# Mutating a minibinder against a Bacillus dienelactone hydrolase family protein

The target was a dienelactone hydrolase family protein from Bacillus, possibly a single domain of it.

Target sequence: MNQTDIQLGNIHGLLLQPTQQNKKITIVFYHGWGSSIYHQIFLGTILTNFGYTVIIPEIIYHDSRTALENHFSKPIMEQYFWKTILHTVKHDINDLFTSIYGSAYCLGHKIVVLGSSMGGFISSGAFIKDSKVDALININSSGA

Starting binder, 63 residues: MKKEEVAKIVRIFLKALPDSPETRATPAYIRDEDGRKVERIRIEGEVESSREFEVILKLLEEE

In silico complex, binder last:
Amino acid sequence: MNQTDIQLGNIHGLLLQPTQQNKKITIVFYHGWGSSIYHQIFLGTILTNFGYTVIIPEIIYHDSRTALENHFSKPIMEQYFWKTILHTVKHDINDLFTSIYGSAYCLGHKIVVLGSSMGGFISSGAFIKDSKVDALININSSGA
Amino acid sequence: MKKEEVAKIVRIFLKALPDSPETRATPAYIRDEDGRKVERIRIEGEVESSREFEVILKLLEEE
């Protein structure tokens, strides 16, 4: 597995690449509220061992993007949880996926978006907005 | 994209999570090769559709 920092337009992320048997499938992994791209490396690495390429994009108000001091305080959650989801879905997704589709490391790949909780809302938005996204996986969804 | 591949991704992901004996609901949505049809599939648990998907879909349709 090769781990590199990448810039997808204005958005920093992690790229995890398989070292054998590349399936030509990219999984875009949106993490949950109050987490970080670095917390996803273990699960991402396991996926690369099966030949998947994994991209873990930074989400506004996390990591280098104006990170909040305490994501789980009630005032912070009330002010920022939905703001974060809507900003990501409405403002970040188009440029991010345009960068992915133009990249050499995802050339010819099928694209899967995956997430739970906050990441479930974001990955759903990406799938709905971009008809080039081939699949959506909502981990631990409560259902509709 | 094939249902079997999506199911494989889900199974790998869930197996790598901390041990949880509860049924996990992991709905998935697959777009056909033309991008025209979306098929909902049940991979794990009893749930056929995602709350997260339906909430965001409604929000985007209102805009």
């Amino acid at each position: 597995m090769n781990q590199t920092d990448i810039q997808l337009g204005n958005i920093h992320g992690l790229l995890l690449q398989p070292t054998q048997q590349n399936k030509k499938i990219t999984i875009v992994f949106y993490h949950g509220w109050g987490s970080s791209i670095y917390h996803q490396i273990f699960l991402g690495t396991i996926l690369t061992n099966f030949g998947y390429t994994v991209i873990i994009p930074e989400i506004i108000y996390h990591d280098s993007r104006t990170a909040l001091e305490n994501h789980f305080s009630k005032p912070i959650m009330e002010q920022y949880f939905w703001k974060t989801i809507l900003h990501t879905v409405k403002h970040d997704i188009n440029d991010l996926f345009t960068s992915i589709y133009g990249s050499a490391y995802c050339l010819g790949h099928k694209i899967v978006v995956l997430g739970s909780s906050m990441g479930g809302f974001i990955s759903s938005g990406a799938f709905i907005k971009d008809s080039k996204v081939d699949a959506l996986i909502n981990i631990n969804s409560s259902g509709a | 994209m094939k249902k079997e591949e999506v199911a494989k991704i889900v199974r790998i992901f869930l197996k790598a999570l901390p041990d949880s004996p509860e049924t996990r609901a992991t709905p998935a949505y697959i777009r056909d090769e033309d991008g025209r049809k979306v098929e909902r599939i049940r991979i794990e648990g009893e749930v056929e559709s995602s709350r997260e998907f339906e909430v965001i879909l409604k929000l985007l349709e209102e805009e």

All structures here were computed, as was every verdict on whether a mutation helped, hurt or left binding alone; nothing was measured.

## The binder's first helix

The first design changed binder isoleucine 9 to glycine and glycine 35 to methionine, and it ranked far below the starting sequence. Ile9, in the first helix, had rested against target Ile27, Tyr52 and Ile137, while Gly35, in a loop, only grazed target Ser131. The mutant could not be placed reliably on the target. Glycine removes a hydrophobic side chain and tends to destabilize helices, so position 9 was the likelier culprit, although the two mutations were not separated.

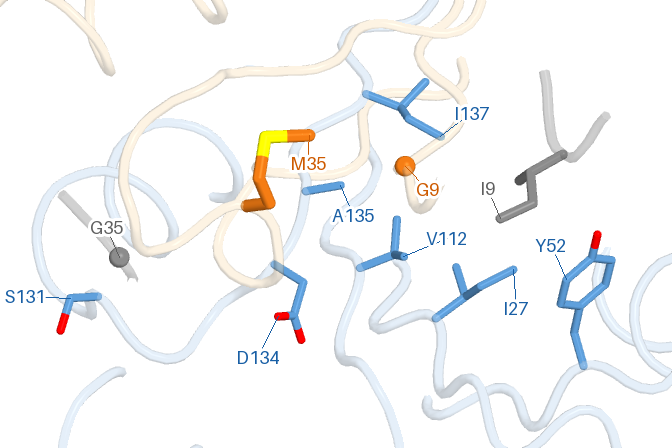
Isoleucine 9 to glycine and glycine 35 to methionine, overlaid on the earlier pose near target Ile27, Tyr52, Ser131 and Ile137, with old side chains gray, new ones orange and target residues blue. Throughout, dashed lines are the polar contacts of just the one model drawn; the description keeps to bonds found in a majority of the models.

Mutating glutamate 5 to lysine sharply reduced predicted binding. One helical turn before Ile9, Glu5 had formed a salt bridge with target Lys23, lain against target Ile25 and Tyr52, and hydrogen bonded to that tyrosine. No trustworthy pose emerged with lysine, possibly because the charge reversal turned attraction to Lys23 into repulsion.

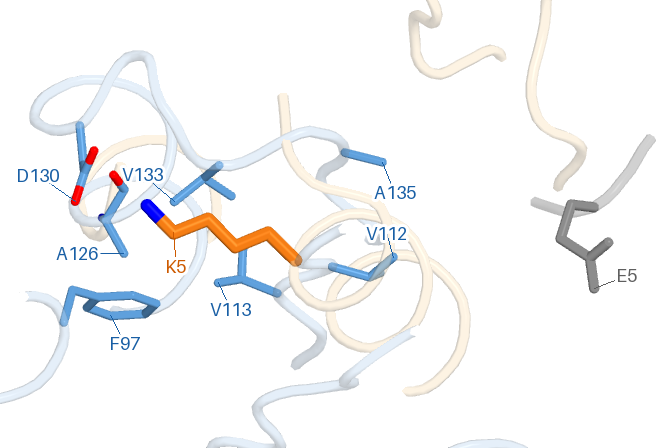
Glutamate 5 to lysine, overlaid on the earlier pose, with target residues including Phe97, Val112 and Asp130.

With lysine 8 changed to glutamine, predicted binding stayed about the same. Lys8 had sat near the like charge of target Lys23, whereas neutral Gln8 hydrogen bonded to target Tyr52. Binder Glu5, however, lost its contacts with target Lys23, Ile25 and Tyr52, so gains and losses may have cancelled. The starting sequence remained the current lead.

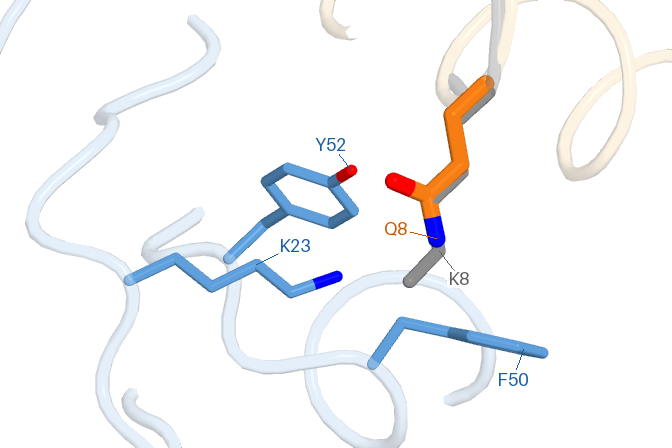
Lysine 8 to glutamine beside target Lys23, Phe50 and Tyr52.

## The paired strand and its flanking contacts

Proline 27 to glutamine, together with serine 50 to tryptophan, left the ranking essentially unchanged. In the binder's first strand, Gln27 kept the backbone hydrogen bond to target Asn138 but lost proline's packing against target Asn138 and Ser141. Loop residue Trp50 gave up serine's contacts with Asn138 and merely brushed target Asn140, to which binder Glu52 gained a hydrogen bond. The lost contacts appeared to be replaceable.

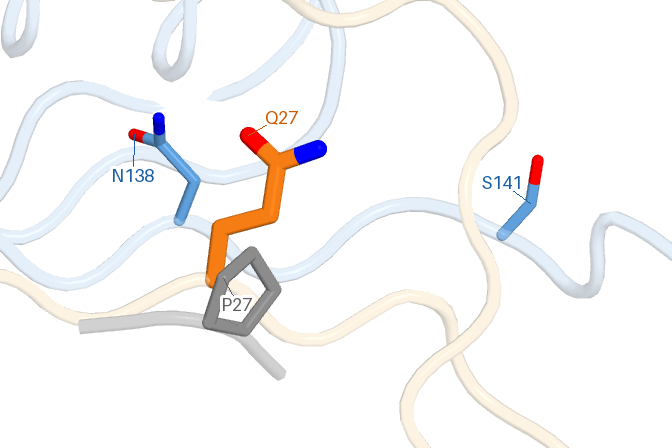
Proline 27 to glutamine with target Asn138 and Ser141.

A design carrying alanine 25 to leucine and valine 38 to lysine also ranked level with the current lead. Ala25 had made backbone hydrogen bonds to target Asn140 and Ser141, while Leu25 only skimmed target Asn138 and Ile139. In the second strand, Lys38 still lay against target Phe127, presumably through the hydrocarbon part of its side chain. Binder Glu52 again bonded to Asn140, which may have compensated for the looser strand pairing.

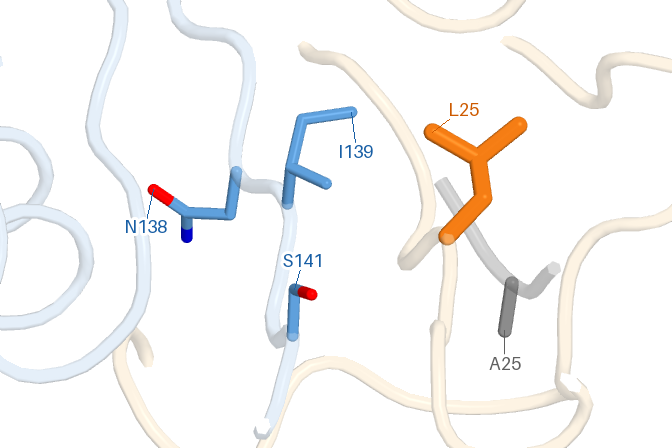
Alanine 25 to leucine near target Asn138, Ile139 and Ser141.

After arginine 31 and phenylalanine 53 were both mutated to asparagine, the modelled interaction got weaker. From the first strand, Arg31 had hydrogen bonded to the backbone of target Phe127, Ser131 and Val133. The shorter Asn31 kept only the Val133 bond among these, along with its backbone pairing to target Asp134. In the second helix, Phe53 had nestled against target Ser124, Phe127, Ile128 and Leu136, but Asn53 made no lasting contact. A small polar amide is a poor match for that largely hydrophobic patch, though either mutation could have caused the drop.

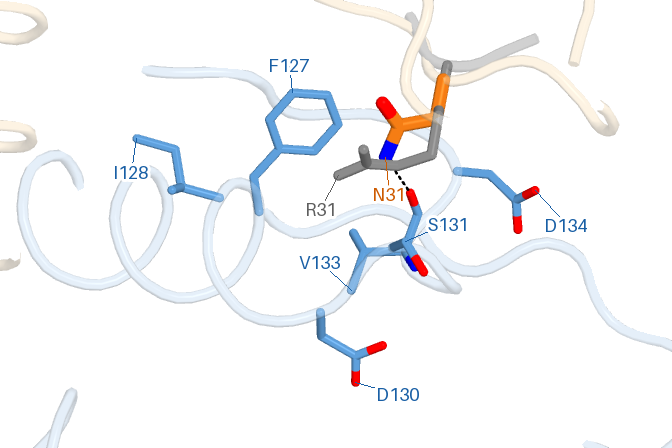
Arginine 31 to asparagine with target Phe127, Ser131, Val133 and Asp134.

Changing valine 38 to leucine made no real difference to predicted binding. Leucine leaned on target Phe127 just as valine and lysine had, suggesting that this contact needed some aliphatic surface but no exact shape.

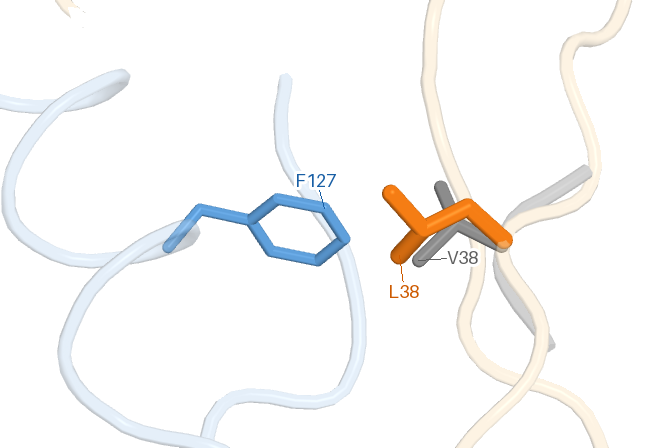
Valine 38 to leucine next to target Phe127.

Isoleucine 12 to lysine plus alanine 25 to arginine ranked much lower. In the first helix, Ile12 had covered target Leu47 and Phe50, while Ala25 had paired with the target's backbone. The mutant had no dependable bound structure to inspect. Putting a charge against leucine and phenylalanine was a plausible cause, since burying it costs favorable contact with water, but the arginine could not be cleared.

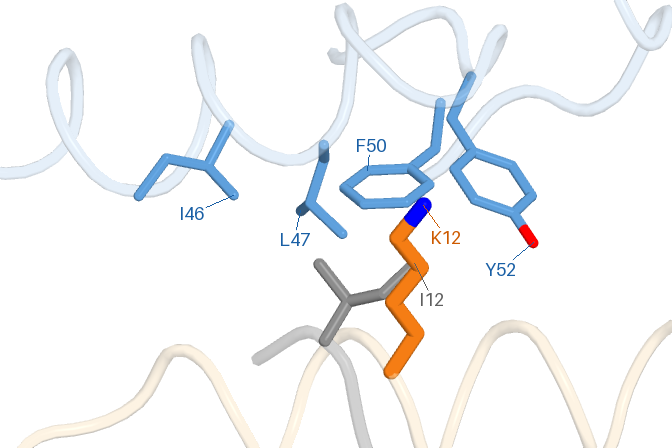
Isoleucine 12 to lysine, overlaid on the earlier pose, with target Ile46, Leu47, Phe50 and Tyr52.

Mutating proline 27 to alanine improved predicted binding, and this design became the current lead. Ala27 retained the backbone bond to target Asn138 without proline's packing. Binder Glu52 gained a hydrogen bond to target Asn140, and binder Ser50 let go of Asn138. Much the same had happened in the glutamine design with no benefit, so the contacts did not explain the gain. Alanine may have fitted the strand more comfortably than rigid proline, with any such benefit in the earlier design offset by the larger glutamine or the accompanying tryptophan.

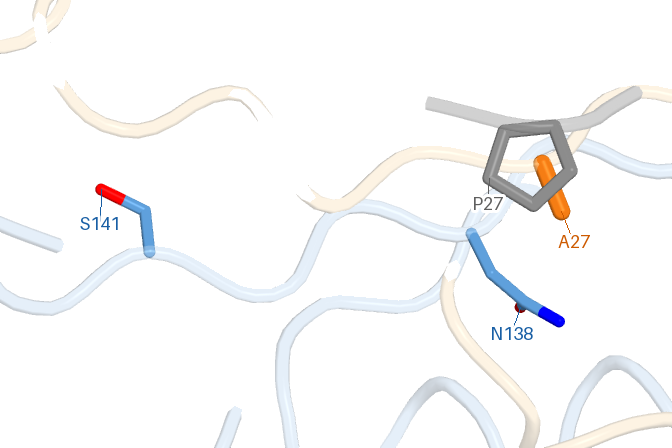
Proline 27 to alanine with target Asn138 and Ser141.

## The hydrophobic surface under the first helix

On the Ala27 background, phenylalanine 13 to methionine and leucine 59 to isoleucine strengthened the modelled interaction, and both were carried forward. Met13 kept the ring's contacts with target Phe29, Leu43, Leu114 and Ile139 and also reached target Leu47. In the second helix, Ile59 lay against target Trp82 as leucine had. Flexible methionine may have followed the hydrophobic pocket more closely, but the gain could only be assigned to the pair.

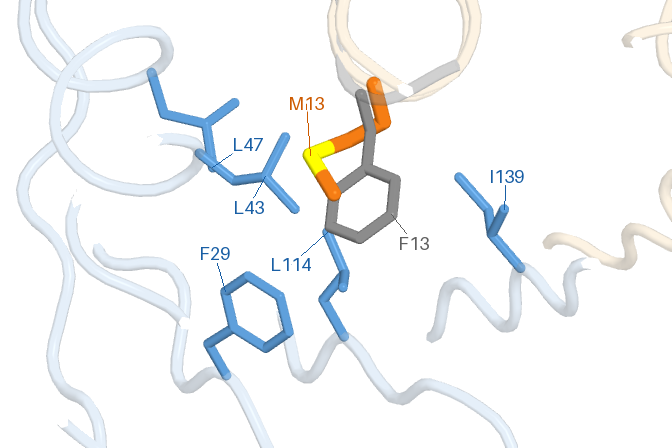
Phenylalanine 13 to methionine among target Phe29, Leu43, Leu47, Leu114 and Ile139.

Taking methionine 13 to tyrosine gave a design that ranked alongside the current lead. Tyr13 touched the same target residues as the original phenylalanine and lost Leu47, while binder Leu14 picked up target Ile139 and binder Ile59 picked up target Leu86. The pocket seemed to accept either a ring or a flexible chain, which argued against crediting the previous gain to the Leu47 contact alone.

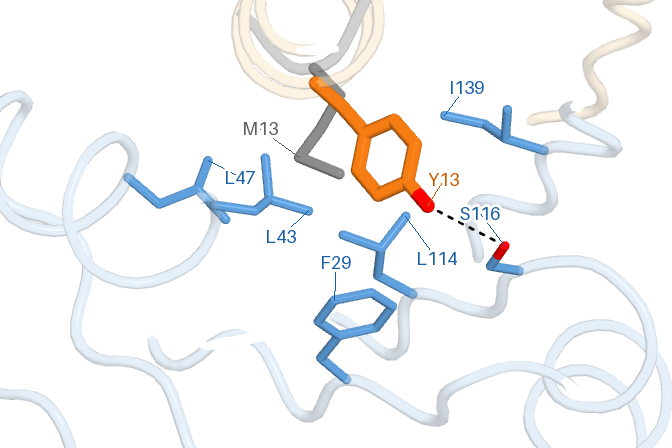
Methionine 13 to tyrosine with target Phe29, Leu43, Leu47, Leu114 and Ile139.

When isoleucine 12 went to aspartate and alanine 25 to glutamate, predicted binding fell. Asp12 still touched target Phe50 and hydrogen bonded to target Tyr52, but no longer covered target Leu47. Binder Glu5 left its usual partners for a salt bridge with target Lys110. Glu25 kept the backbone bond to target Asn140. Designs with either charge at position 12 had now lost ground, consistent with a need for a hydrophobic residue, although both also carried a mutation at position 25.

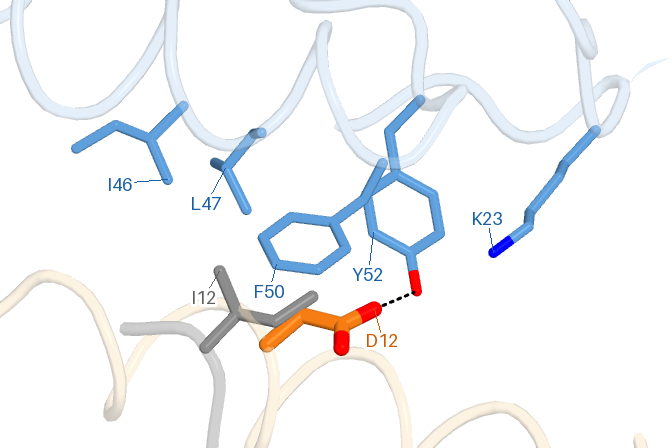
Isoleucine 12 to aspartate near target Lys23, Leu47, Phe50 and Tyr52.

Combining methionine 13 to tyrosine with alanine 25 to glutamate lowered the ranking. Tyr13 again lost target Leu47, this time adding a hydrogen bond to target Ser116. Glu25 held its backbone bond and lay against target Asn140 and Ser142. Elsewhere, binder Leu17 came off target Leu43, and binder Phe53 lost its hydrogen bond to target Ser124. Because the tyrosine alone had been neutral, the cost seemed to come from adding glutamate in this context.

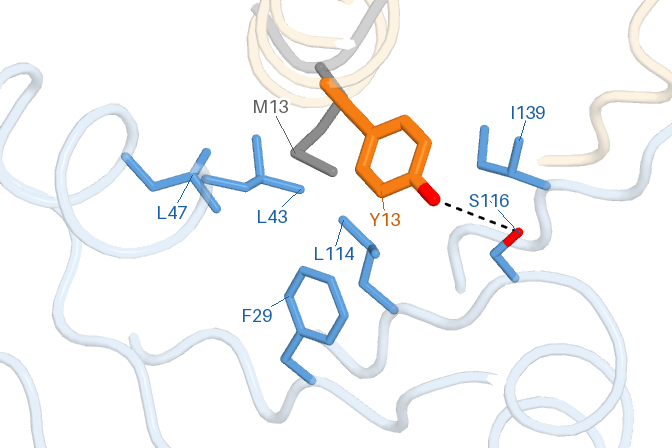
Methionine 13 to tyrosine in the design with Glu25, showing target Phe29, Leu43, Leu47 and Ser116.

## The strand ends, the second helix and the interface rim

Arginine 31 to lysine preserved predicted binding. Lys31 hydrogen bonded to the backbone of target Phe127 and Val133, with target Asp130 replacing Ser131 as a partner, and its pairing with target Asp134 survived. Either long, positively charged side chain appeared able to donate hydrogen bonds to this stretch of target backbone.

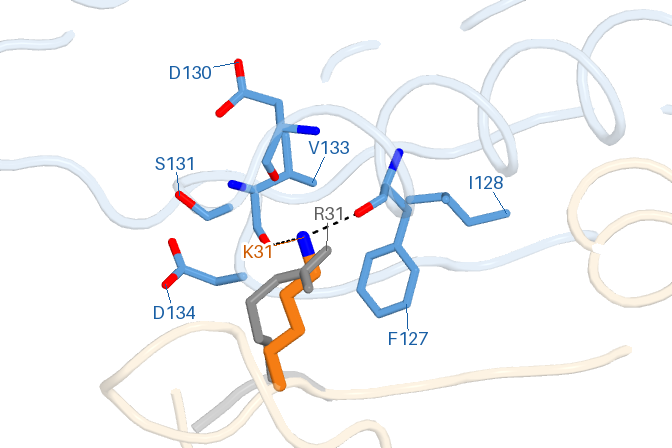
Arginine 31 to lysine with target Phe127, Asp130, Ser131, Val133 and Asp134.

With alanine 25 mutated to glutamate and glutamate 52 to proline, the modelled interaction held steady. Glu25 kept its backbone bond to target Asn140 and added a hydrogen bond to target Ser142. Glu52 had touched target Gly120 and Phe121 and bonded to Asn140, whereas Pro52 lay against target Phe121 and Ser141. Proline is often tolerated at the start of a helix, which may have applied here. The result also showed that a design could carry Glu25 without a net penalty.

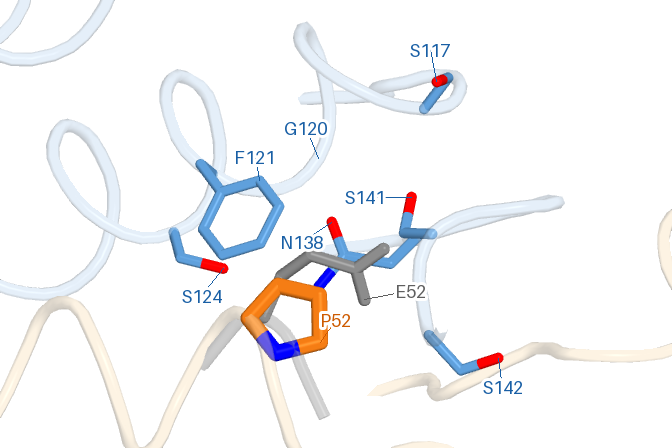
Glutamate 52 to proline near target Gly120, Phe121 and Ser141.

Lysine 8 to arginine with isoleucine 59 to valine ranked about even with the current lead. Arg8 left a positive charge next to target Lys23, as before. The shorter Val59 lost target Trp82 and scarcely reached target Leu86, while binder Leu60 gained contact with target Lys129. Packing against Trp82 therefore looked dispensable, at least in this combination.

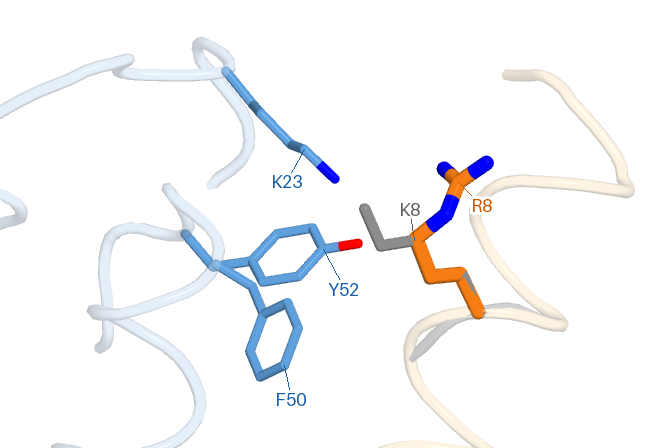
Lysine 8 to arginine beside target Lys23, Phe50 and Tyr52.

Changing alanine 25 to valine and glutamate 52 to glycine reduced predicted binding. Val25 lost the backbone bond to target Asn140, although binder Arg24 took it up, and Gly52 made only glancing contact with target Phe121 and Ser124. Binder Met13 and Thr26 both lost target Ile139. Unlike the tolerated proline, glycine offers neither packing surface nor rigidity, which could have mattered, as could the shifted strand pairing.

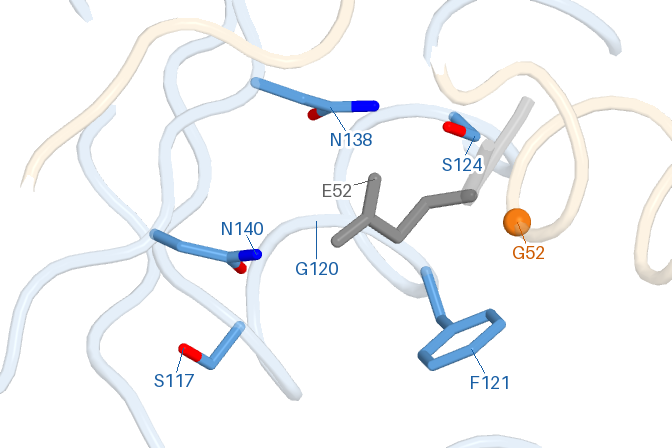
Glutamate 52 to glycine with target Gly120, Phe121, Ser124 and Asn140.

Lysine 8 to tryptophan, paired with arginine 31 to leucine, made the modelled interaction far weaker. Trp8 removed the like charge near target Lys23 and settled against target Phe50, but binder Glu5 lost its contacts with target Lys23, Ile25 and Tyr52. Leu31 retained backbone pairing with target Asp134 and touched target Phe127 and Ser131, yet its side chain could donate no hydrogen bonds. The same Glu5 losses had been tolerated with Gln8, so suspicion fell on position 31, though the bulky tryptophan was never tested alone.

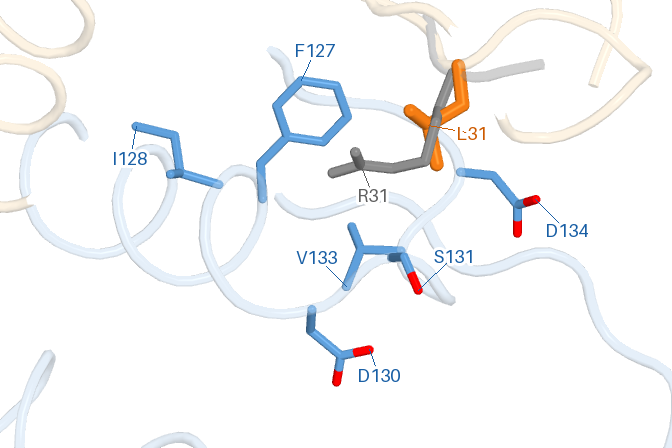
Arginine 31 to leucine with target Phe127, Ser131, Val133 and Asp134.

A design with isoleucine 56 mutated to leucine and leucine 57 to tyrosine ranked lower. Both original residues had pressed on target Ile128 from the second helix. Leu56 kept target Phe121 and Ser124 but traded Ile128 for target Gly125, and Tyr57 hardly met Ile128 at all. Farther away, binder Met13 lost target Leu43 and Ile139, and binder Ala25 lost its bond to target Asn140. The altered side-chain shapes may have changed how the whole binder sat.

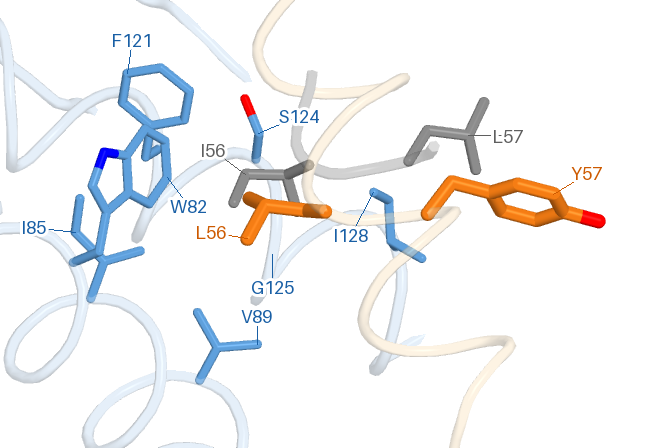
Isoleucine 56 to leucine and leucine 57 to tyrosine, with target Phe121, Ser124, Gly125 and Ile128.

## The whole interface

The best design carried proline 27 to alanine, phenylalanine 13 to methionine and leucine 59 to isoleucine. It ranked far above the start, and its interface was predicted with confidence.

Final sequence: MKKEEVAKIVRIMLKALPDSPETRATAAYIRDEDGRKVERIRIEGEVESSREFEVILKILEEE

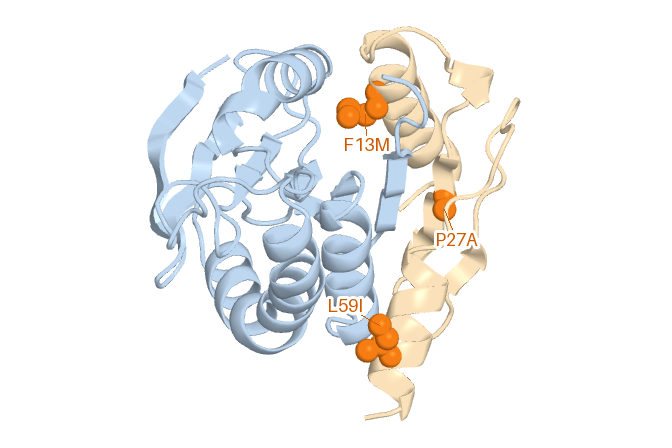
The final complex, with the target pale blue, the binder pale orange and side chains that differ from the start as orange spheres.

The predictions favored a binder that paired one strand with the target and laid a hydrophobic helix face on each of two neighboring surfaces. On the first helix, that meant aliphatic residues at positions 9 and 12, against target Ile27, Ile137, Leu47 and Phe50, and methionine or an aromatic residue at 13. On the second, it meant keeping Phe53, Ile56 and Leu57 around target Ile128.

Along the strand, binder positions 25, 27, 29 and 31 made backbone bonds to target Asn140, Asn138, Leu136 and Asp134. The models preferred alanine to proline at 27, and a long hydrogen bond donor, arginine or lysine, at 31. Binder position 38 accepted varied side chains, and position 8 accepted glutamine or arginine.

The clearest predicted liability was lysine at binder position 5, near target Lys23. The other warnings came from paired mutations and were less certain: glycine at 9 or 52, a charge at 12, a short or nonpolar residue at 31, a small polar residue at 53, and reshaped side chains at 56 and 57. No design that replaced Ala25 ranked higher, so the predictions favored leaving it alone.